Biochemist: The target is a DUF3833 family protein from Nitrotoga, or possibly one domain of it: MSGCFQQIVLVTSLLMSLAAHSQSEEKAFVPDEVFAGRSEGKGEMQLFLGKNRPFTVESLGATQADGRFKLEQNVQFEGEPVQSRSWMIWQTTPGHYTATLTEASGLVVGHTEGSRLTLRYPLNNWGLVMHQILDLTHDGKTVLNYGSIRFLGIPIGQLRETIQLTH

The starting minibinder is: MSEKDRKIVKAMEEIIEILKNQLEEGEKAAKAGDKAGAMSDMTRIISEHLVKQMTKEIKRRRQ

In silico complex, binder last:
């Protein structure tokens, strides 16, 4: 075996090892782990044809004694008082979640696909529904949240939020 | 106004009526101390802004 071929193979293997080492494996989105402790979000919401309205979110998450995950949030839209809301989240089957949420008029349903959490919940009893897609970034330090507010399936609002994780 | 515009305005008026009824029901529940029937502040804010923006669009289409 020529030294040139062995050197090419060795360097290629090293480069692949370095690339694999520098790229952590995509972590599954586990709400109990992702949102544990404090986090801070900044985003904006657009309702119908209105202007984007900035908001901030301060969150505190903790697993409860019964195994459910509680996430307490303080949300503030620009020009509005702080509004509190609370989630209680539990896993129903592997990768599938149910929650209660203060602003939801019925149960939250969710599921994970790799580093993505998808959520859906009713905002009222007459067809106003929130859809959210939350993506955990590769470094595990940020969640990108994209929301669509739909009336009878028709998108009539949207939001974007960047959530900084403190752990 | 075109027939398409009339149908869109009618749909928006129906959505507005539903949202206003929900806002009124939520306010009555809050005044009565009914936590289960009260609308969250977040849902109220969203609903009020939707009503506002859709009302503006109806006015624009009727001009």
């Amino acid at each position: 075996m020529s030294g040139c071929f062995q050197q090419i193979v060795l360097v290629t293997s090293l480069l692949m090892s370095l690339a694999a080492h520098s790229q952590s494996e995509e972590k599954a989105f586990v709400p109990d782990e992702v949102f544990a402790g404090r986090s801070e979000g900044k985003g904006e919401m657009q309702l119908f044809l209105g202007k984007n309205r900035p908001f901030t979110v301060e969150s505190l998450g903790a697993t409860q004694a019964d195994g459910r995950f509680k996430l307490e949030q303080n949300v503030q839209f620009e020009g509005e008082p702080v509004q509190s809301r609370s989630w209680m989240i539990w896993q129903t089957t592997p990768g599938h979640y149910t929650a209660t949420l203060t602003e939801a008029s019925g149960l939250v349903v969710g599921h994970t696909e790799g580093s993505r959490l998808t959520l859906r919940y009713p905002l009222n009893n007459w067809g106003l529904v929130m859809h959210q897609i939350l993506d955990l970034t590769h470094d595990g330090k940020t969640v990108l949240n994209y929301g669509s507010i739909r009336f009878l399936g028709i998108p009539i609002g949207q939001l974007r939020e960047t959530i900084q994780l403190t752990h | 106004m075109s027939e398409k515009d009339r149908k869109i305005v009618k749909a928006m008026e129906e959505i507005i009526e539903i949202l206003k009824n929900q806002l009124e029901e939520g306010e009555k529940a809050a005044k009565a101390g009914d936590k289960a029937g009260a609308m969250s502040d977040m849902t109220r804010i969203i609903s009020e802004h939707l009503v506002k923006q859709m009302t503006k669009e109806i006015k624009r289409r009727r001009q």

Structural biologist: Every structure and outcome here is computed by a prediction model, with nothing measured in a lab.

Biochemist: Does Lys35Pro + Lys52Glu + Gln53Ser weaken predicted binding?

Structural biologist: No, it strengthens it, and this variant becomes the baseline. On the binder's second helix, Gln53 lies against target Phe48 and Gly50, whereas Ser53 hydrogen-bonds to the backbone of target Leu47. Glu52 newly grazes target Arg53, an opposite charge, and loop position 35 makes no lasting contact either way. The hydrogen bond may help, but no edit is isolated.

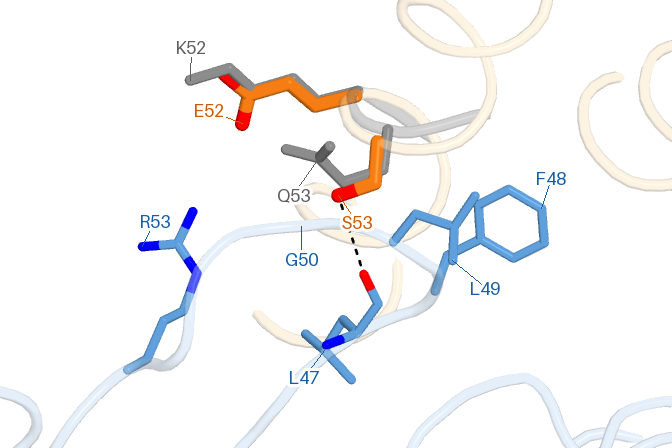
Gln53Ser and Lys52Glu near target Leu47, Phe48 and Arg53, with old side chains gray, new ones orange and target residues blue. In every panel, a dashed line is a polar contact in that particular model; a bond that most other predictions lack is treated as absent in the text.

Biochemist: Can I order Lys4Leu + Ala36Pro + Asp41Thr without worrying about losing binding?

Structural biologist: Yes, predicted binding improves greatly, so this is the new baseline. Asp41 only brushes target Gln83, while Thr41 hydrogen-bonds to it through side chain and backbone and rests against target Glu80. Removing a negative charge near that glutamate plausibly helps. Positions 4 and 36 stay off the target. The binder also shifts: its Met42 leaves target Val75 and gains Met45, Leu123 and Met130, while its Met12 and Ile18 lose target Phe48 and Phe151, respectively.

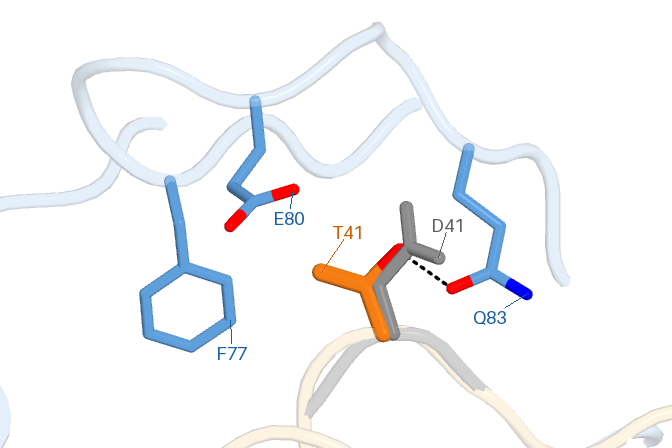
Asp41Thr near target Phe77, Glu80 and Gln83, with the old binder laid onto the new pose.

Biochemist: In what direction, if any, would Ile15Leu + Ser40Leu + Leu50Ala move binding?

Structural biologist: Downward, the model says, so the baseline stays. Leu15, on the first helix, keeps target Phe151, and loop residue Leu40 still hydrogen-bonds to target Glu103, through its backbone. The clearest loss is on the second helix, where Leu50 covers target Phe151 and Ile156 and alanine reaches neither.

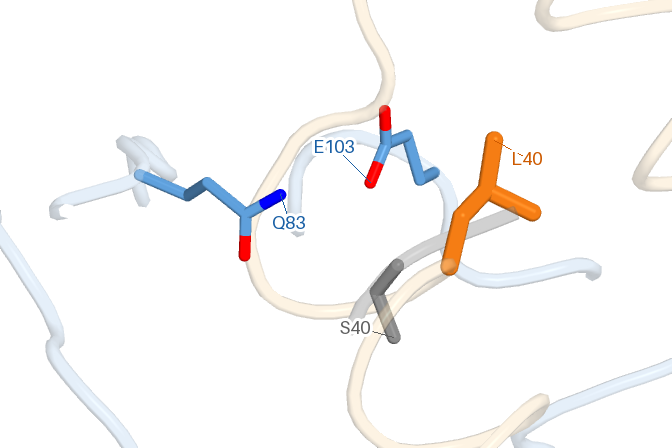
Ser40Leu beside target Gln83 and Glu103.

Biochemist: Describe the change in predicted affinity from Ser40Thr + Ile46Gln + Leu50Phe.

Structural biologist: It falls sharply, and the model cannot place the binder reliably. In the baseline, Ile46 sits on the second helix against target Met45, Leu47, Leu128 and Ile149. A polar amide probably suits that greasy patch poorly, though the bulkier Phe50 or branched Thr40 could contribute.

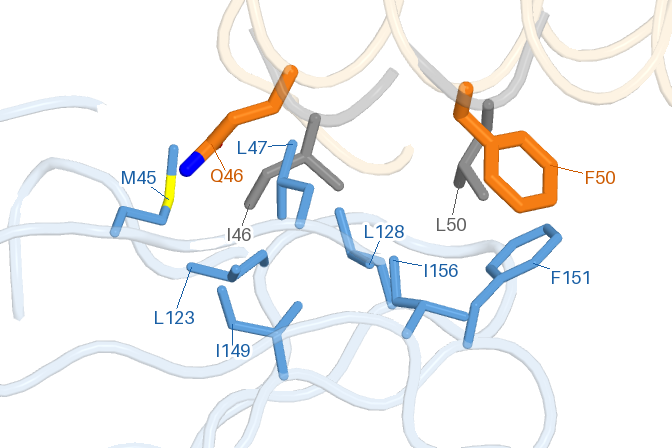
Ile46Gln and Leu50Phe near target Leu47, Ile149 and Phe151, with the variant laid onto the baseline's pose.

Biochemist: If Ile18Tyr + Ile45Asn + His49Met were the only difference from the baseline, would binding remain the same?

Structural biologist: No, it is predicted to decrease steeply, with no trustworthy pose. Baseline Ile18 touches target Trp126, Ile45 nestles against target Met45, Arg53 and Phe77, and His49 hydrogen-bonds to the backbone of target Phe48. Asparagine offers less hydrophobic surface and methionine cannot replace that bond, so either could be costly.

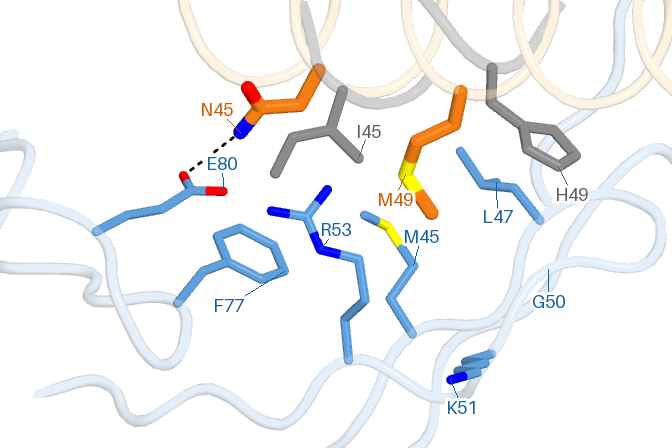
Ile45Asn and His49Met near target Met45, Leu47, Arg53 and Phe77.

Biochemist: Does Ser40Gly + Arg44Tyr + Leu50Val weaken binding?

Structural biologist: Yes, severely, in the prediction. On the second helix, Tyr44 gives up Arg44's salt bridge to target Glu80. The shorter Val50 keeps target Phe151 but misses Ile156, and Gly40 holds target Glu103 by its backbone alone. Thr41 also loses its backbone bond to target Gln83. New bonds from the binder's loop apparently don't compensate.

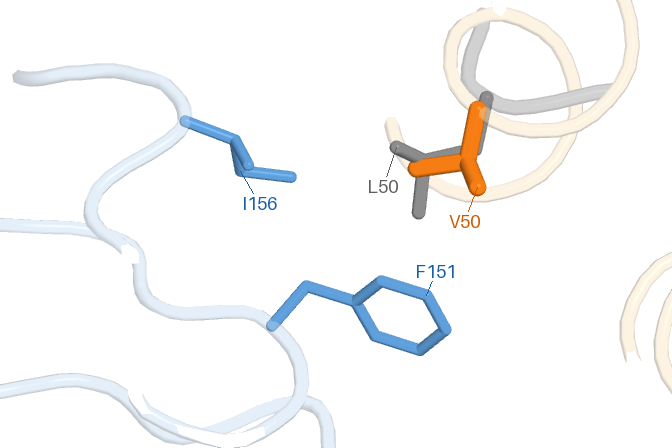
Leu50Val beside target Phe151 and Ile156.

Biochemist: Can I order Glu13Leu + Met42Leu + His49Asp without risking binding?

Structural biologist: No, the model expects a large drop. Met42 reaches target Met45, Phe77, Leu123 and Met130; branched Leu42 keeps only Phe77 of these and meets Glu103. Asp49 trades the bond to target Phe48 for a salt bridge with target Arg53, and position 13 stays clear. The pose shifts, bringing binder Glu48 near the like charge of target Glu80, so a new salt bridge is no guarantee of a better fit.

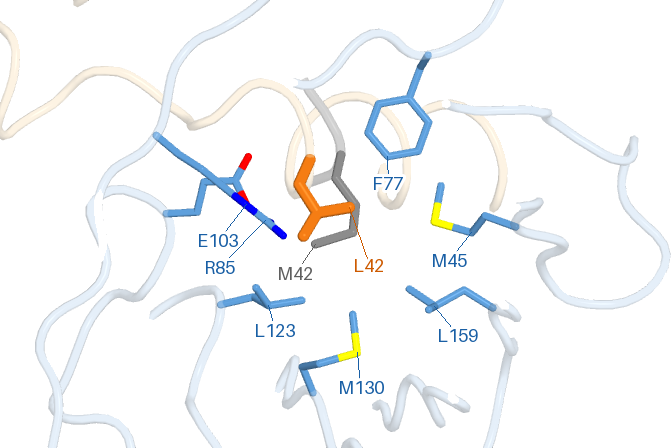
Met42Leu among target Met45, Phe77, Leu123 and Met130.

Biochemist: Which way, if any, would Ile15Trp + Gln22Tyr + Met42Val move binding?

Structural biologist: Downward, by prediction. On the first helix, Trp15 adds target Trp126 and Leu152 to its Phe151 contact, and Tyr22 stays on Trp126. But Val42 touches only target Phe77, and binder Ile46 loses target Met45. I infer that extra aromatic surface doesn't make up for methionine's reach.

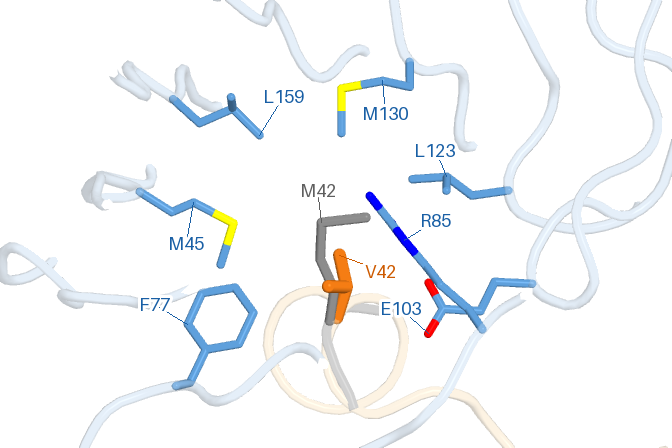
Met42Val among target Met45, Phe77, Leu123 and Met130.

Biochemist: What happens to predicted affinity with Ile18Leu + Leu19Lys + Arg44Tyr?

Structural biologist: It falls a long way. Leu18 keeps target Trp126, but position 19, on the first helix, moves from target Phe151 to Trp126 as lysine. Tyr44 again forfeits the salt bridge, and binder Leu50 slips off target Ile156. Putting a charge beside these aromatic rings may add to the cost.

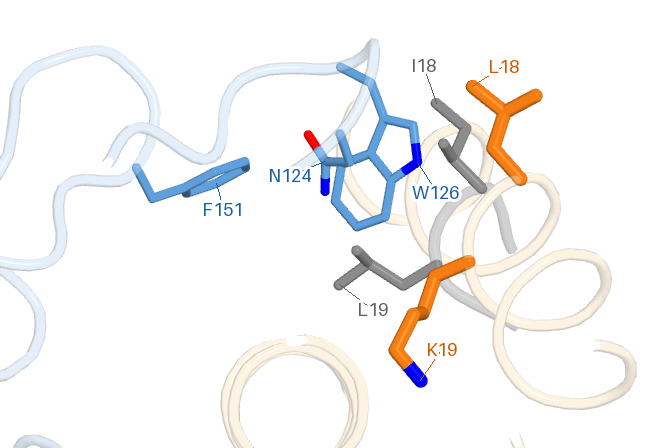
Ile18Leu and Leu19Lys near target Trp126 and Phe151.

Biochemist: With only Ile18Tyr + Leu19Ile + Leu50Phe changed, would binding stay the same?

Structural biologist: No, computed binding decreases greatly. Tyr18 stays on target Trp126, Ile19 leaves target Phe151 for Trp126, and Phe50 keeps Phe151 but loses target Ile156. Binder Met42 also loses target Leu123. All three new residues are largely hydrophobic, so shape seems to matter as well.

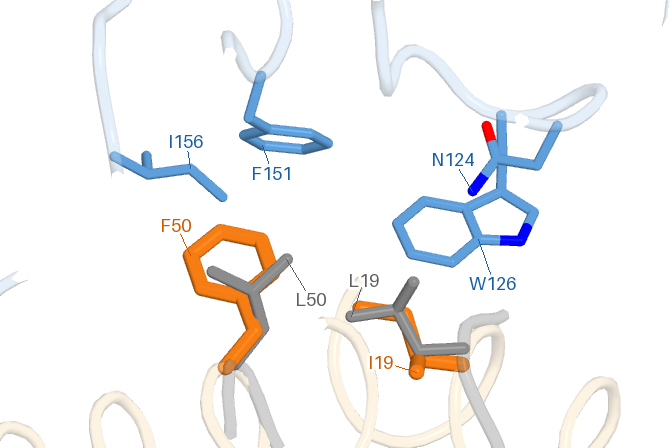
Leu50Phe and Leu19Ile near target Trp126, Phe151 and Ile156.

Biochemist: Does Met12Leu + Pro36Lys + His49Asn weaken binding?

Structural biologist: Yes, the predicted loss is large. Leu12 gains target Phe48, position 36 still touches nothing steadily, and Asn49 hydrogen-bonds to target Arg53 instead of the Phe48 backbone. The binder shifts: Thr41 loses target Glu80 and its backbone bond to Gln83, and Met42 loses target Met45. Either His49 or the rigid Pro36 may help hold the baseline's pose.

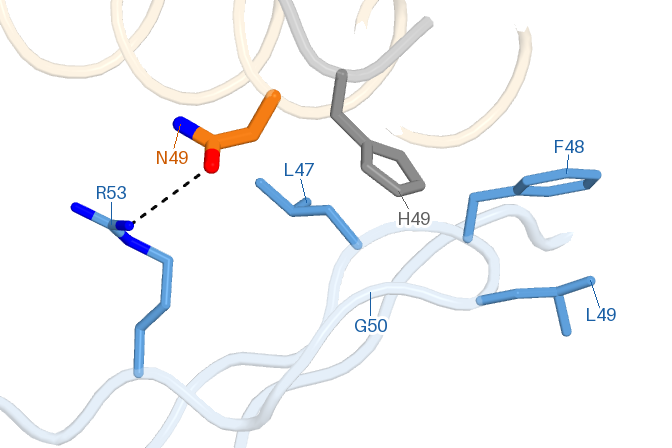
His49Asn near target Leu47, Phe48 and Arg53.

Biochemist: Can I order Ile15Phe + Ser40Leu + Leu50Val and expect to keep binding?

Structural biologist: No, predicted binding drops heavily. Phe15 moves from target Phe151 to Leu152. Leu40 lies against target Arg85 and Glu103 with no hydrogen bond, and Val50 again misses target Ile156. The earlier variant with Ala50 loses more contact at that position yet suffers less, so position 50 alone probably doesn't set the size of the drop.

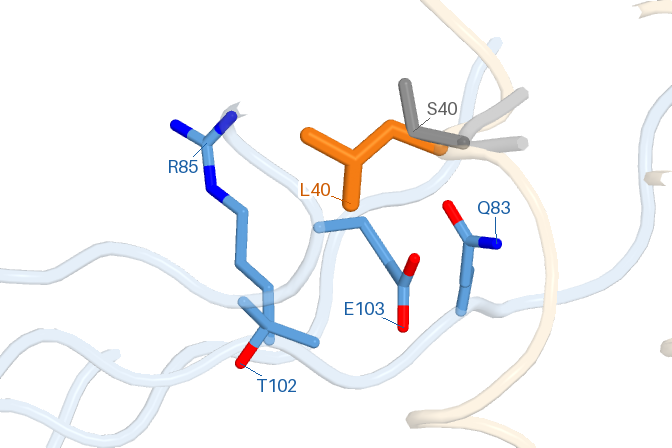
Ser40Leu near target Gln83, Arg85 and Glu103.

Biochemist: In what direction, if any, would Gln22Glu + Arg44Lys + Arg62Lys move binding?

Structural biologist: In neither; predicted binding stays about level, and the baseline is kept. Glu22 remains on target Trp126 and adds a hydrogen bond to target Asn124. Lys44 keeps the positive charge but loses the salt bridge to target Glu80, and position 62 is out of contact. Gain and loss may cancel, or both may be minor; either way, the bridge looks dispensable here.

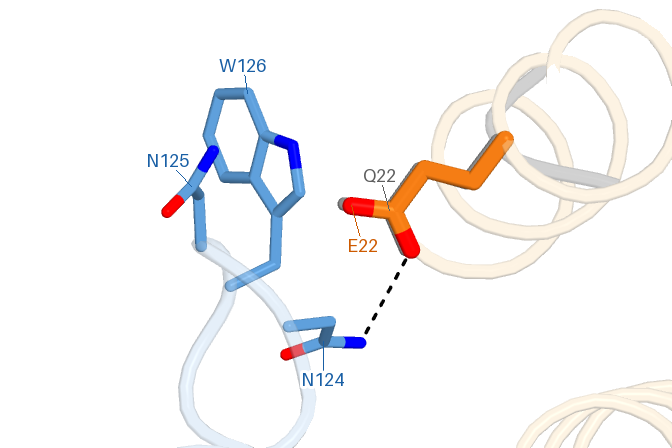
Gln22Glu beside target Asn124 and Trp126.

Biochemist: Describe the change in predicted affinity from Leu19Met + Ile45Leu + Ile46Lys.

Structural biologist: It plunges, leaving no dependable pose. Met19 and Leu45 stay hydrophobic, but Lys46 puts a charge where isoleucine meets the target's nonpolar strand residues. That is my main suspect, since burying a charge is costly, though the other edits aren't cleared.

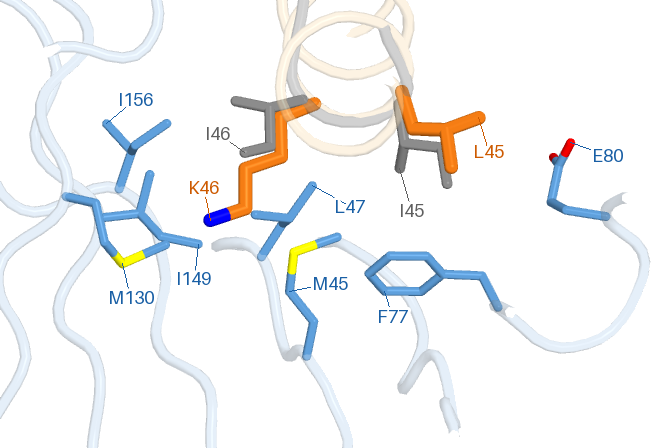
Ile46Lys and Ile45Leu near target Met45, Leu47, Phe77 and Ile149, with the variant laid onto the baseline's pose.

Biochemist: If Ile18Val + Met42Asn + Arg44Gln were the only difference, would binding hold?

Structural biologist: No, it is expected to decrease sharply, and the binder's placement is uncertain. Short, polar Asn42 seems a poor substitute for methionine in its hydrophobic pocket. Val18 also offers less surface to target Trp126, and Gln44 has no charge to pair with target Glu80.

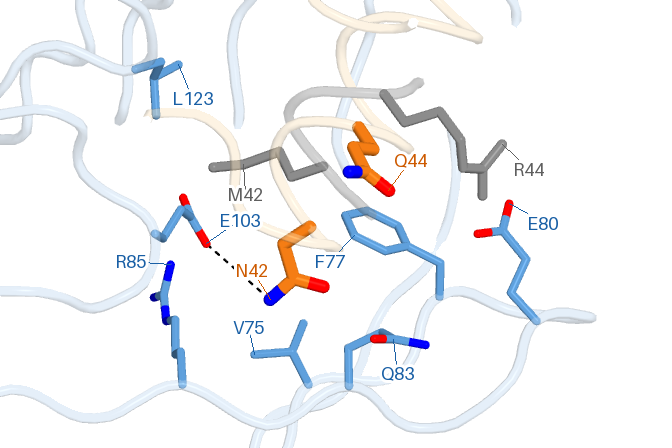
Met42Asn and Arg44Gln near target Phe77, Glu80 and Leu123.

Biochemist: Does Gln22Lys + Arg44His + Leu50Phe weaken binding?

Structural biologist: Yes, the model predicts a steep loss and settles on no pose. Lys22 brings a charge to the position beside target Trp126, and His44 is shorter than arginine and mostly neutral. Every variant with Phe50 so far fares badly, suggesting that a ring fits poorly over target Phe151 and Ile156, but it never comes alone.

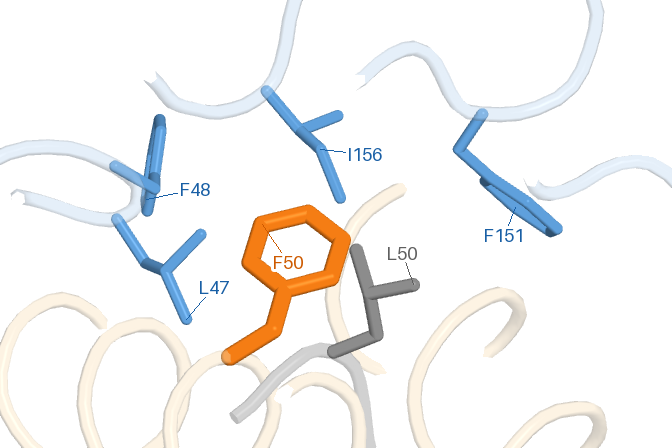
Leu50Phe near target Leu47, Phe48, Phe151 and Ile156.

Biochemist: Can I order Leu19Ile + Met42Gln + Ile46Phe without worrying about binding?

Structural biologist: No, predicted binding drops greatly, with no credible pose to inspect. Gln42 has roughly methionine's length but a polar tip, Phe46 may crowd the patch around target Leu47 and Ile149, and Ile19 changes the branching next to target Phe151. Any of them could be responsible.

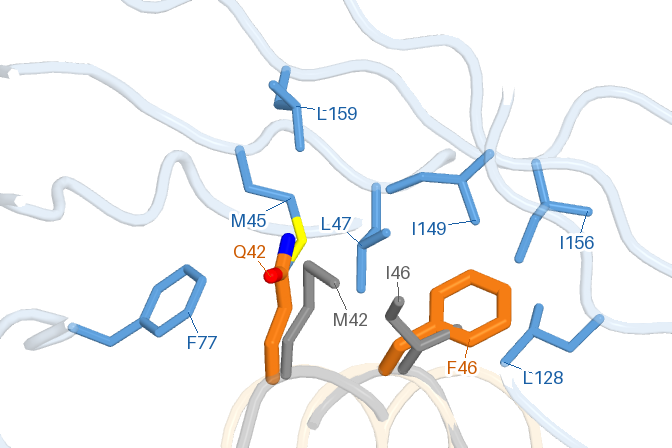
Ile46Phe and Met42Gln near target Met45, Leu47, Phe77 and Ile149, with the variant laid onto the baseline's pose.

Biochemist: Which design comes out best overall?

Structural biologist: The second variant, carrying Lys4Leu + Lys35Pro + Ala36Pro + Asp41Thr + Lys52Glu + Gln53Ser. It is predicted to bind far better than the start, with a confidently modelled interface: MSELDRKIVKAMEEIIEILKNQLEEGEKAAKAGDPPGAMSTMTRIISEHLVESMTKEIKRRRQ

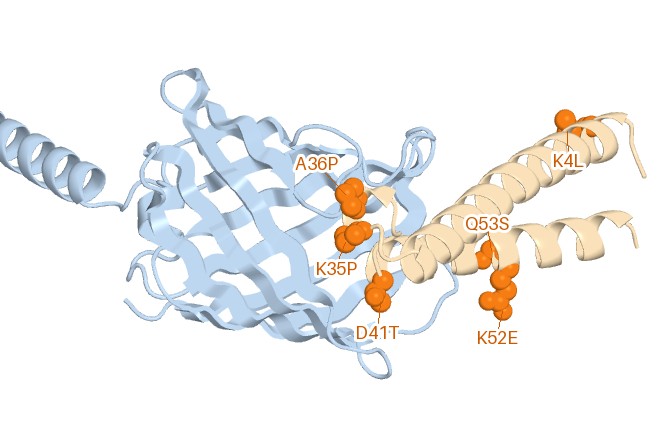
The final complex, with the target pale blue, the binder pale orange and side chains that differ from the start as orange spheres.

Biochemist: So what does this target want from a binder?

Structural biologist: The predictions favor a closely fitted hydrophobic face on the second helix, though edits always come in groups, so each preference is an inference. That means long, flexible Met42 reaching target Met45, Phe77, Leu123 and Met130; Ile45 against target Phe77; Ile46 over target Leu47 and Ile149; and Leu50 spanning target Phe151 and Ile156. On the first helix, aliphatic Ile15 and Leu19 cover target Phe151, and Ile18 meets target Trp126.

Around that face, they favor small polar Ser40 at target Glu103, neutral Thr41 at target Gln83, and His49 at the target's Phe48 backbone. Glu22 and Lys44 appear tolerated together. Avoid polar or charged residues at binder positions 42, 45 and 46, shorter side chains at 42 and 50, and aromatic rings at 46 and 50.